# How a nanobody meets the C-terminal helix and strand of a DUF5615 domain-containing protein

The target is a DUF5615 domain-containing protein from Bacteria.

Target sequence: MRFKIDENLPVEVLELLRGRGHDVLTVMDQRLGGAADSAVASACRTEQRTLVTLDLDFADIRAYPPTEYAGIVVLRLTRQDKRHVLEVIERVAALLARRSPDRSLWIVEDGRVRVRE

Starting nanobody: DVQLVESGGGLVNPGGSLRLSCAASGRTLSIALTGWFRQAPGKEREFVVAIFQSITLTDAVSLEGRFTISRDNAKNTVYLQINSLRPEDTAVYYCASILRNSRFYFNRVEDYDYWGQGTLVTVSS

This is the structural model for those sequences.
């Protein structure tokens, strides 16, 4: 799969996904502008990459309609330490190998995934 | 080669609880996607909830907090706990599983490979 990951995620997430054979890019310095979230969303749409982010703003379906994207995965975790994030990402990656996130919003919690289409 | 058998249905009063079981034979559910669906009289079969490994899967129309799925790997059994039962929960409840490696939608009837015969839950009015 092709991903774009939030720069706030541990670099080990990029390594984990690349180790599974995925094409992974990070969100770059474009977040320095006042329209940073919009630029990230546009890049994901243009590059046809699934966004993986800790930023809950991307869960707003009015601002980021899931039908326009190759998938939006928002992590809503009670703990955001590196070990916990990696454990969650490991499980989500196994699911994504079997279920496409295309045109869907995935809200990932510690032991639950909620999918909006 | 895979068989799914539901049990635990019956007649209950409103506000009551039931735990449905889905016992599998022929293959382990620990690596499968297993879901619960239900079909009320005169209605289409609808998605309730699913489980994949340790992850619960719901969609935007899921049944808010009253339905909890779990798995006992030692017994090769998936459970559906139904709380605060209402008359509109009256339906035949089906266990289903996806074992293939190809991509699928966990909330679509047509994507499930194996089905149990169903267990009837009746909530008195």
């Amino acid at each position: 799969m092709r991903f774009k990951i939030d720069e706030n995620l541990p670099v080990e997430v990029l390594e984990l996904l690349r180790g599974r054979g995925h094409d992974v890019l990070t969100v770059m310095d474009q977040r320095l502008g006042g329209a940073a979230d919009s630029a990230v969303a546009s890049a994901c749409r243009t590059e046809q990459r699934t966004l993986v982010t800790l930023d809950l703003d991307f869960a707003d379906i009015r601002a980021y309609p899931p039908t326009e994207y190759a998938g939006i995965v928002v992590l809503r975790l009670t703990r955001q330490d590196k070990r916990h994030v990696l454990e969650v990402i490991e499980r989500v990656a196994a699911l994504l190998a079997r279920r496409s996130p295309d045109r869907s919003l995935w809200i990932v919690e510690d032991g639950r995934v909620r999918v909006r289409e | 080669d895979v068989q799914l058998v539901e049990s635990g249905g019956g007649l209950v009063n409103p506000g009551g609880s039931l735990r449905l079981s889905c016992a599998a034979s022929g293959r382990t559910l620990s690596i499968a996607l297993t879901g619960w669906f239900r079909q009320a009289p005169g209605k289409e079969r609808e998605f309730v909830v699913a489980i994949f490994q340790s992850i619960t899967l719901t969609d935007a129309v899921s049944l808010e907090g009253r339905f909890t799925i779990s798995r006992d790997n030692a017994k090769n059994t998936v459970y559906l706990q139904i709380n605060s039962l209402r008359p509109e929960d009256t339906a035949v409840y089906y266990c289903a599983s996806i074992l293939r490696n190809s991509r699928f939608y966990f909330n679509r009837v047509e994507d499930y490979d194996y089905w149990g015969q169903g267990t009837l839950v009746t909530v008195s009015s």

Structures and binding outcomes alike are computed, each verdict being a prediction drawn from a modelled interface, and nothing here was measured. Residues are numbered sequentially along each chain as shown, not by an antibody scheme.

## Asn101, Phe52 and Arg103 of the nanobody

Trial 1 was Asn101→His, in CDR3. The starting design, the first incumbent, had no dependable modelled placement on the target, so no contact can be assigned to Asn101. Taken alone, the histidine variant was predicted to bind less tightly than the incumbent, which stayed unchanged. It had no reliable pose either, so the contacts cannot explain the result.

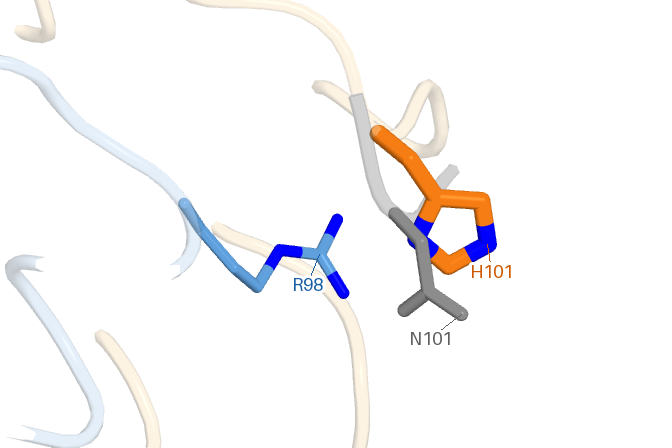
Close-up of Asn101→His, with the old side chain in gray, the new one in orange and the target's Arg98 in blue. In every panel, a dashed line is a polar contact in that particular model; the description keeps to bonds found in a majority of the models.

Trial 2 moved to CDR2 with Phe52→Ile, again from the starting design and again with no trustworthy contacts for the old residue. With isoleucine, predicted binding came out weaker than for the incumbent, and the mutation was dropped. The new pose was equally uncertain. Isoleucine is nonpolar but lacks the aromatic ring, whose loss may have mattered.

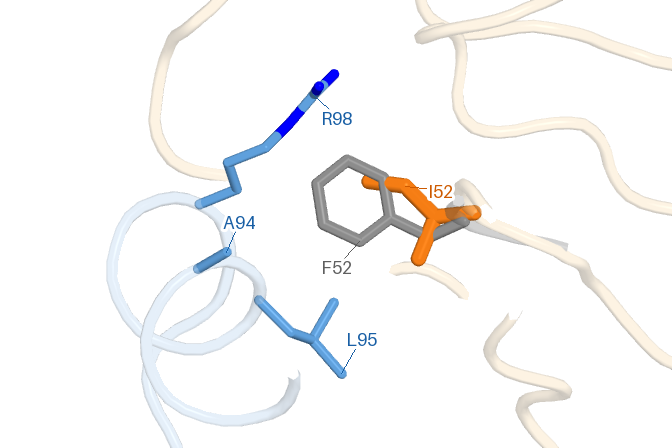
Close-up of Phe52→Ile, with the target's Ala94, Leu95 and Arg98.

Trial 3 made a more drastic change at the same position, Phe52→Ser, replacing a large aromatic side chain with a small polar one. Set against the incumbent, this variant was predicted to underperform, so Phe52 remained. No placement could be trusted before or after. The loss of nonpolar bulk is a plausible reason, though no modelled contact confirms it.

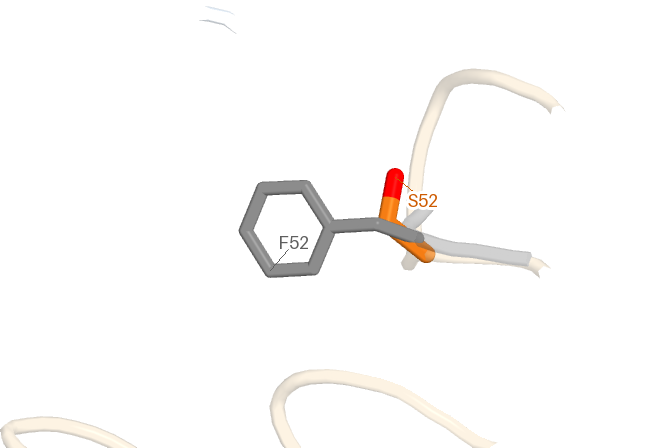
Close-up of Phe52→Ser, the old binder laid onto the new pose, with no target residue close enough to be drawn.

Trial 4 returned to CDR3 with Arg103→Leu, exchanging a positive charge for a nonpolar side chain. What Arg103 touched in the incumbent was, once more, unresolved. The leucine variant was not kept: its predicted binding was worse. It too lacked a reliable pose, leaving the cause open.

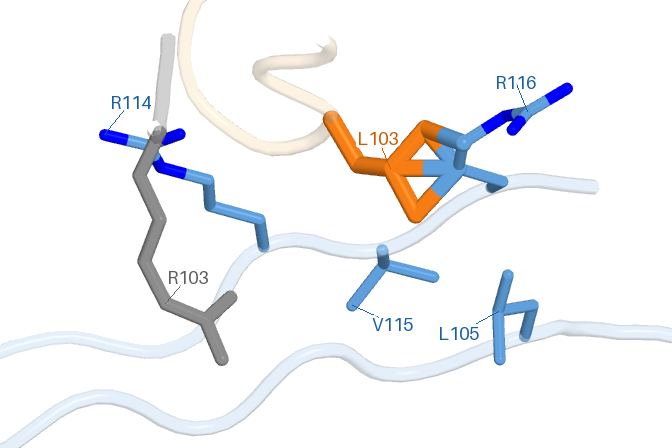
Close-up of Arg103→Leu, the old binder laid onto the new pose, with the target's Leu105, Arg114, Val115 and Arg116.

## Thr58 and the target's arginine-rich strand

Trial 5 was Thr58→Glu, near the end of CDR2. Threonine is small and uncharged, and its contacts in the incumbent could not be assigned. Taken alone, the glutamate variant was predicted to bind far more tightly than the incumbent, and it became the new one. Glu58 now had a defined place on the target's strand: it packed against Arg112 and Arg114, formed salt bridges with both, and shared backbone hydrogen bonds with Val113 and Val115. A negative charge between two arginines probably accounts for much of the predicted gain. Every later variant carried Glu58.

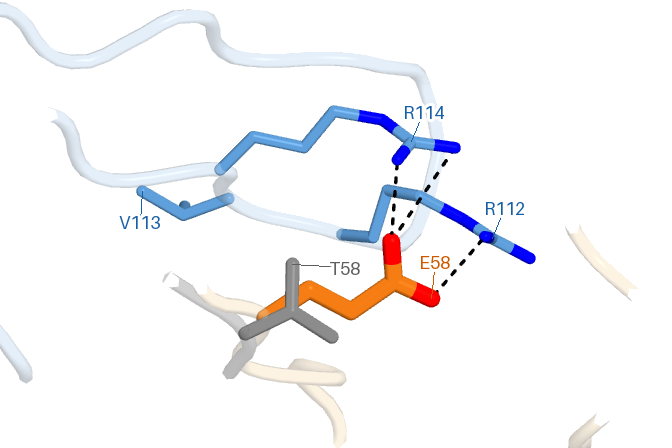
Close-up of Thr58→Glu, with the target's Arg112, Val113 and Arg114.

## Phe52 and Gln53 beside the helix

Trial 6 was Phe52→Met. With Glu58 in place, the model had a usable pose, in which Phe52 packed on Leu95 and Arg98 of the target's helix. With methionine, predicted binding came out far weaker than for the incumbent, and phenylalanine stayed. The dependable pose was lost as well. Methionine is nonpolar and fairly long but not aromatic, so the flat ring may be what this site rewards.

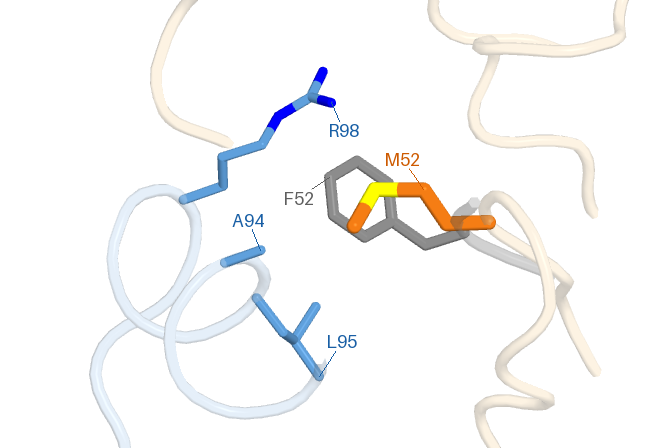
Close-up of Phe52→Met, with the target's Ala94, Leu95 and Arg98.

Trial 7 changed the neighboring CDR2 residue, Gln53→Met. Gln53 made only marginal contact with the target's Ala94. Measured against the incumbent, the methionine variant was predicted to do worse, and glutamine was retained. Met53 grazed Ala94 much as before, while the binder's Ala60 gained packing on Arg114. Nothing in these contacts explains the decline.

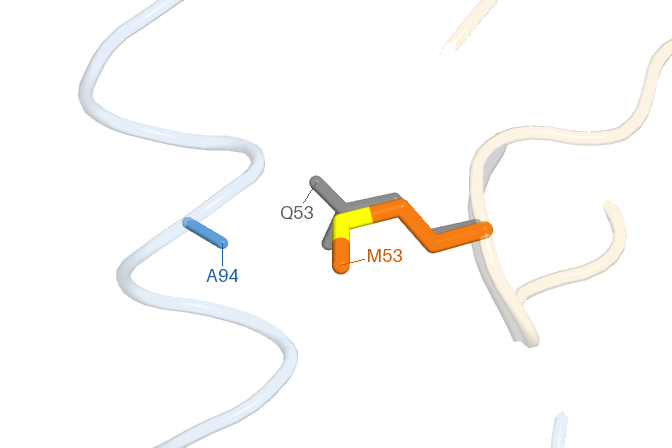
Close-up of Gln53→Met, with the target's Ala94.

## Arg108 and Phe104 in CDR3

Trial 8 was Arg108→Tyr. Arg108 lay at the edge of the interface, in slight contact with Glu117 at the target's C-terminal end. The tyrosine variant was set aside, with predicted binding worse than the incumbent's. Tyr108 still made slight contact with Glu117, but it had no positive charge to offer that acidic residue, which may be the reason.

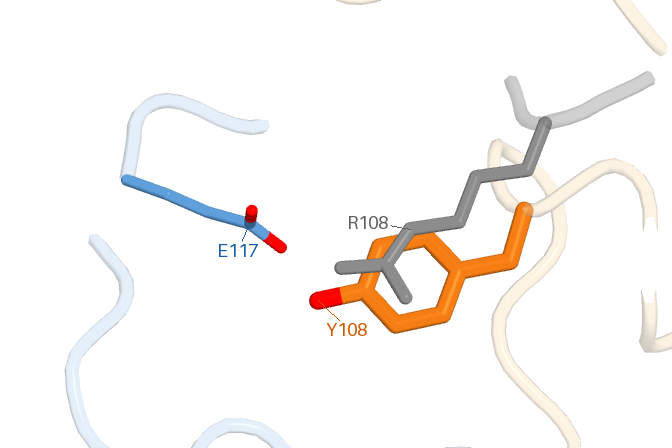
Close-up of Arg108→Tyr, with the target's Glu117.

Trial 9 was Phe104→Arg. Phe104 packed on the target's Arg98 and also made a backbone-to-backbone hydrogen bond with it. Taken alone, the arginine variant was predicted to bind far less tightly than the incumbent, so Phe104 stayed. The model no longer gave a dependable pose. Placing a positive charge beside the target's own arginines is a likely source of the trouble.

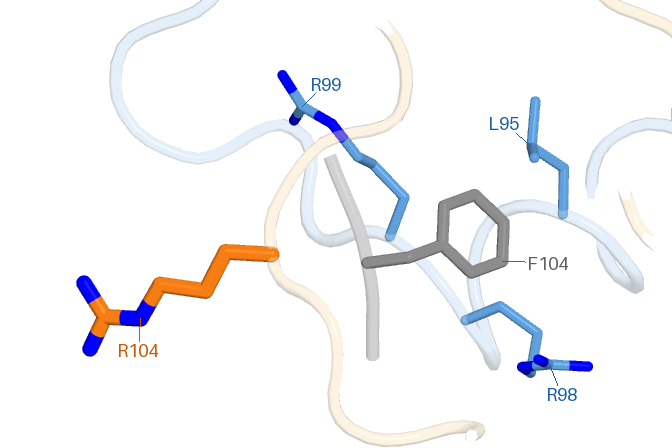
Close-up of Phe104→Arg, the variant laid onto the earlier design's pose, with the target's Leu95, Arg98 and Arg99.

## Phe52 again, now with Glu58 present

Trial 10 repeated Phe52→Ile, this time in the incumbent carrying Glu58, where Phe52 packed on Leu95 and Arg98. With isoleucine, predicted binding came out far weaker than for the incumbent, and the mutation was not carried forward. Ile52 still packed on both target residues, but elsewhere the binder's Leu57 lost its packing on Leu95 and Glu58 lost its packing on Arg114. The smaller, non-aromatic side chain seems to have been a poor substitute even where it kept the same neighbors.

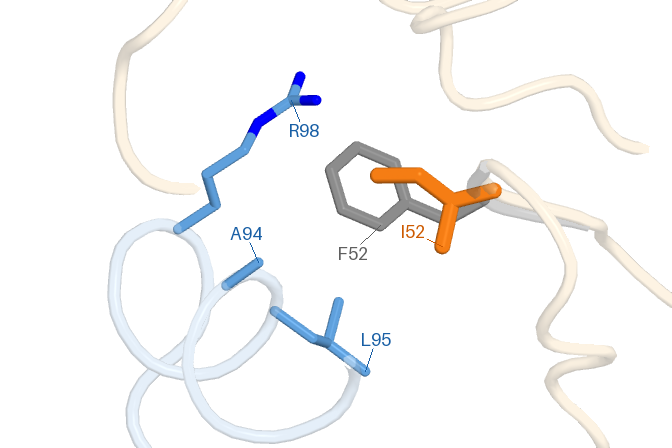
Close-up of Phe52→Ile in the Glu58-bearing design, with the target's Ala94, Leu95 and Arg98.

Trial 11 was Phe52→Tyr, which keeps the ring and adds a hydroxyl group. The old contacts were again Leu95 and Arg98. Compared with the incumbent, the tyrosine variant was predicted to fall far short, and phenylalanine was kept. The reliable pose disappeared. An aromatic ring alone was evidently not enough in the model; the added polarity may be unwelcome against this part of the helix.

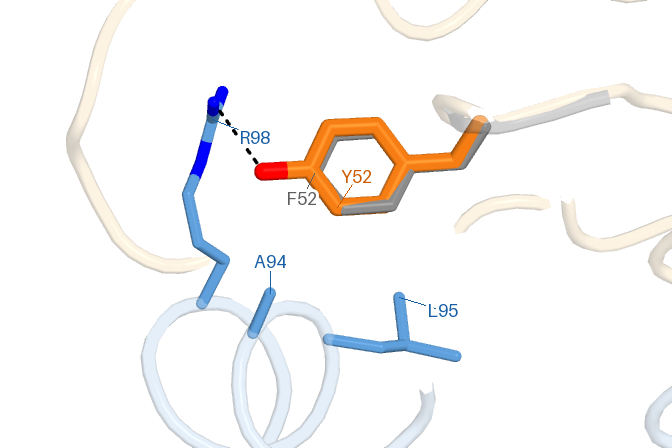
Close-up of Phe52→Tyr, with the target's Ala94, Leu95 and Arg98.

## Arg108 and Ser54 at the charged edges

Trial 12 was Arg108→Leu, at the position that slightly touched the target's Glu117. The leucine variant was dropped, its predicted binding far worse than the incumbent's. No dependable pose remained. Like tyrosine, leucine lacks the positive charge that suits Glu117, and it offers no polar group in its place.

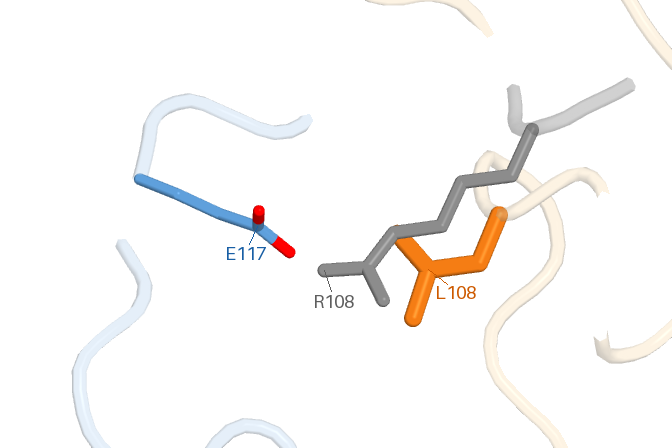
Close-up of Arg108→Leu, with the target's Glu117.

Trial 13 was Ser54→Arg, in CDR2. The small Ser54 was only just in reach of the target's Arg91 and Gly111. Taken alone, the arginine variant was predicted to bind far less tightly than the incumbent, which kept its serine. The pose again became unreliable. A bulky positive side chain near Arg91 would be expected to meet both crowding and like-charge repulsion.

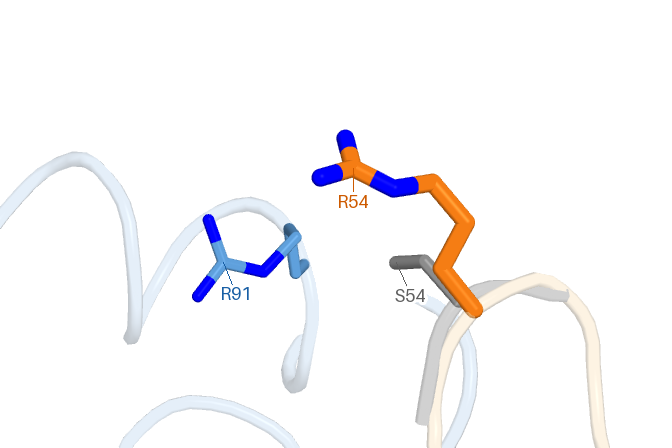
Close-up of Ser54→Arg, with the target's Arg91.

## Residue 55 between helix and strand

Trial 14 was Ile55→Leu, a swap between nonpolar side chains of equal size but different branching. Ile55 packed on the target's Arg91, Arg112 and Val113. With leucine, predicted binding came out far stronger than for the incumbent, and Leu55 was carried forward beside Glu58. It packed on Arg91, Leu95, Gly111 and Val113, giving up Arg112. The added nonpolar contact with Leu95 probably helped.

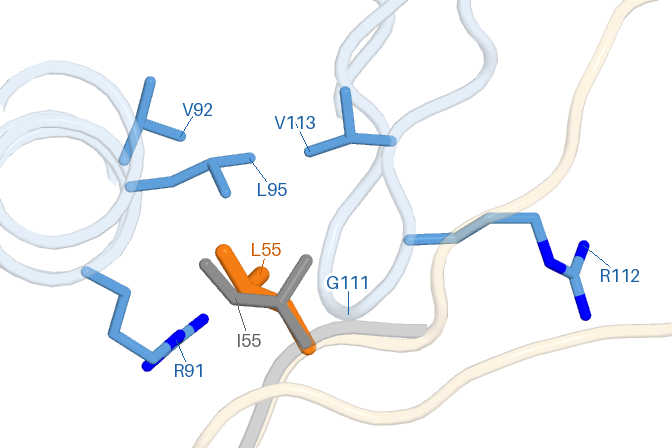
Close-up of Ile55→Leu, with the target's Arg91, Val92, Leu95, Gly111, Arg112 and Val113.

Trial 15 tested the same position with Leu55→Thr, a smaller and more polar side chain in place of the leucine just described. Held up against the incumbent, the threonine variant was predicted to be much the weaker, so Leu55 stayed. Thr55 packed only on Arg112 and Val113. Nearby, Phe52 gained packing on Arg98 but lost it on Ala94, and Phe104 lost its packing on Leu95. Reduced nonpolar contact with the helix is the likely reason.

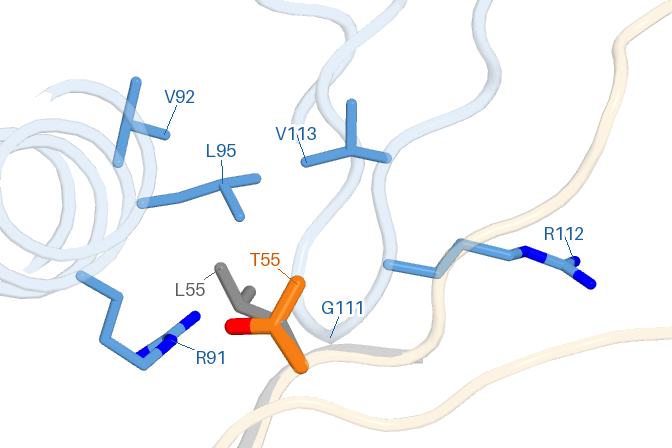
Close-up of Leu55→Thr, with the target's Arg91, Val92, Leu95, Gly111, Arg112 and Val113.

## Ile98 and Tyr105 in CDR3

Trial 16 was Ile98→Leu, at the start of CDR3. Ile98 had no consistent contact with the target. The leucine variant was kept, as its predicted binding was better than the incumbent's. Leu98 itself only skimmed Arg98, but Phe52 gained packing on Arg98 and Phe104 on Arg99. The benefit may therefore be indirect, through neighboring aromatic residues.

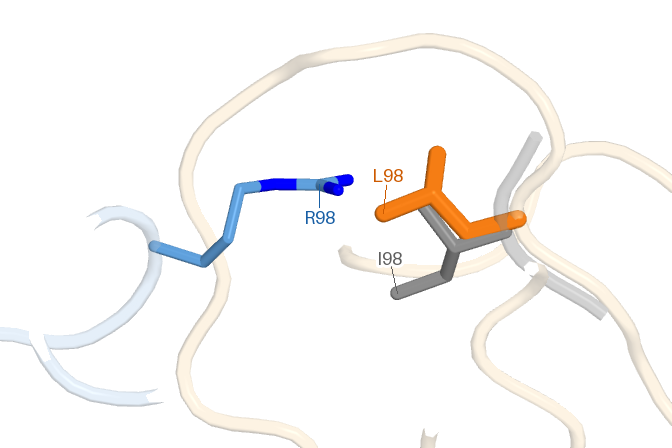
Close-up of Ile98→Leu, with the target's Arg98.

Trial 17 was Tyr105→Ser. Tyr105 packed on the target's Arg99, and its backbone hydrogen-bonded to the same residue. Taken alone, the serine variant was predicted to bind about as tightly as the incumbent, and it was not adopted. The backbone hydrogen bond remained while the packing went. That surviving bond may be the more important part of the contact.

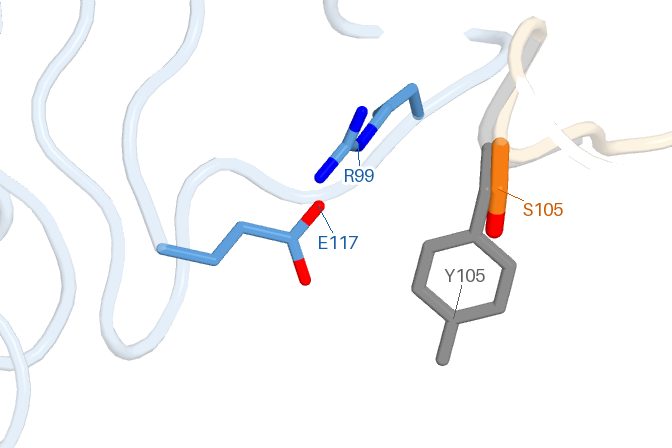
Close-up of Tyr105→Ser, with the target's Arg99 and Glu117.

## Thr56 along the strand

Trial 18 was Thr56→Ile, in CDR2. Thr56 packed on the target's Arg112 and shared backbone hydrogen bonds with Gly111 and Val113. With isoleucine, predicted binding came out about equal to the incumbent's, and threonine remained. All of these contacts were preserved, which fits the lack of change.

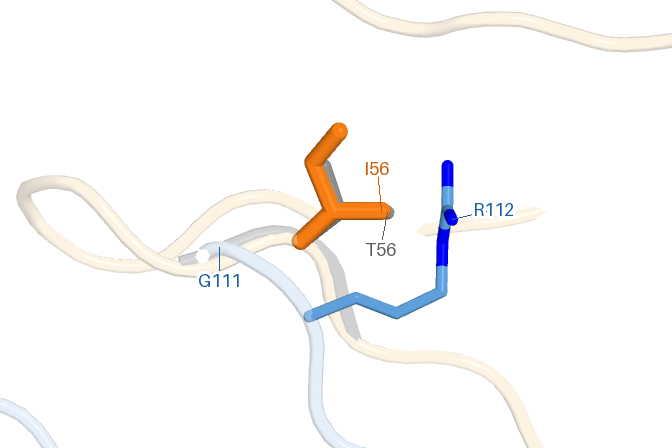
Close-up of Thr56→Ile, with the target's Gly111 and Arg112.

## The resulting complex

The best design was therefore the one from trial 16, which carries Thr58→Glu, Ile55→Leu and Ile98→Leu. It was predicted to bind far better than the starting nanobody, with a confidently modelled interface.

Final nanobody: DVQLVESGGGLVNPGGSLRLSCAASGRTLSIALTGWFRQAPGKEREFVVAIFQSLTLEDAVSLEGRFTISRDNAKNTVYLQINSLRPEDTAVYYCASLLRNSRFYFNRVEDYDYWGQGTLVTVSS

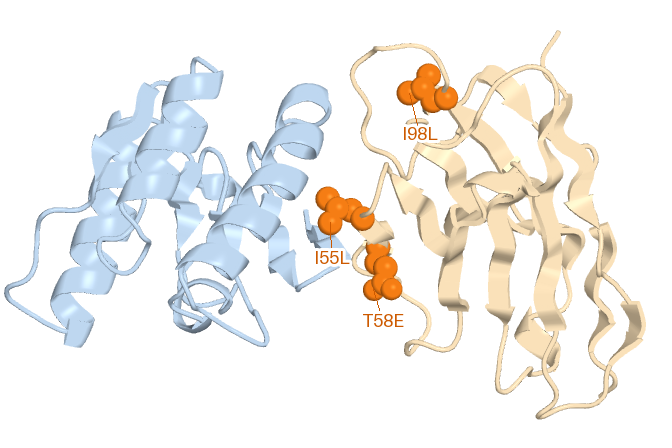
The whole final complex, with the target in pale blue, the binder in pale orange and the side chains that differ from the start as orange spheres.

## What this target wants from a binder

The predictions favor a binder that joins a nonpolar patch on the helix to an acidic contact with the strand. At position 58, glutamate suits Arg112 and Arg114 far better than threonine did. At 55, leucine is favored over isoleucine, and both over threonine. At 52, phenylalanine outperformed isoleucine, serine, methionine and tyrosine, which points to a side chain both aromatic and nonpolar. Phe104 should likewise stay nonpolar rather than become arginine.

The target's surface here is rich in arginine, so added positive charge is best avoided near Arg91 and Arg98. Arg108 is the exception, because it faces Glu117: both uncharged replacements were predicted to be worse, and the final model shows a salt bridge there. Leucine at 98 gives a smaller predicted benefit, possibly through its neighbors.

Positions 56 and 105 appear more tolerant of side-chain change, perhaps because their backbone hydrogen bonds persist. Asn101, Arg103 and Gln53 are best left alone, but with less certainty: each was tried with a single replacement, and the contacts did not explain the losses.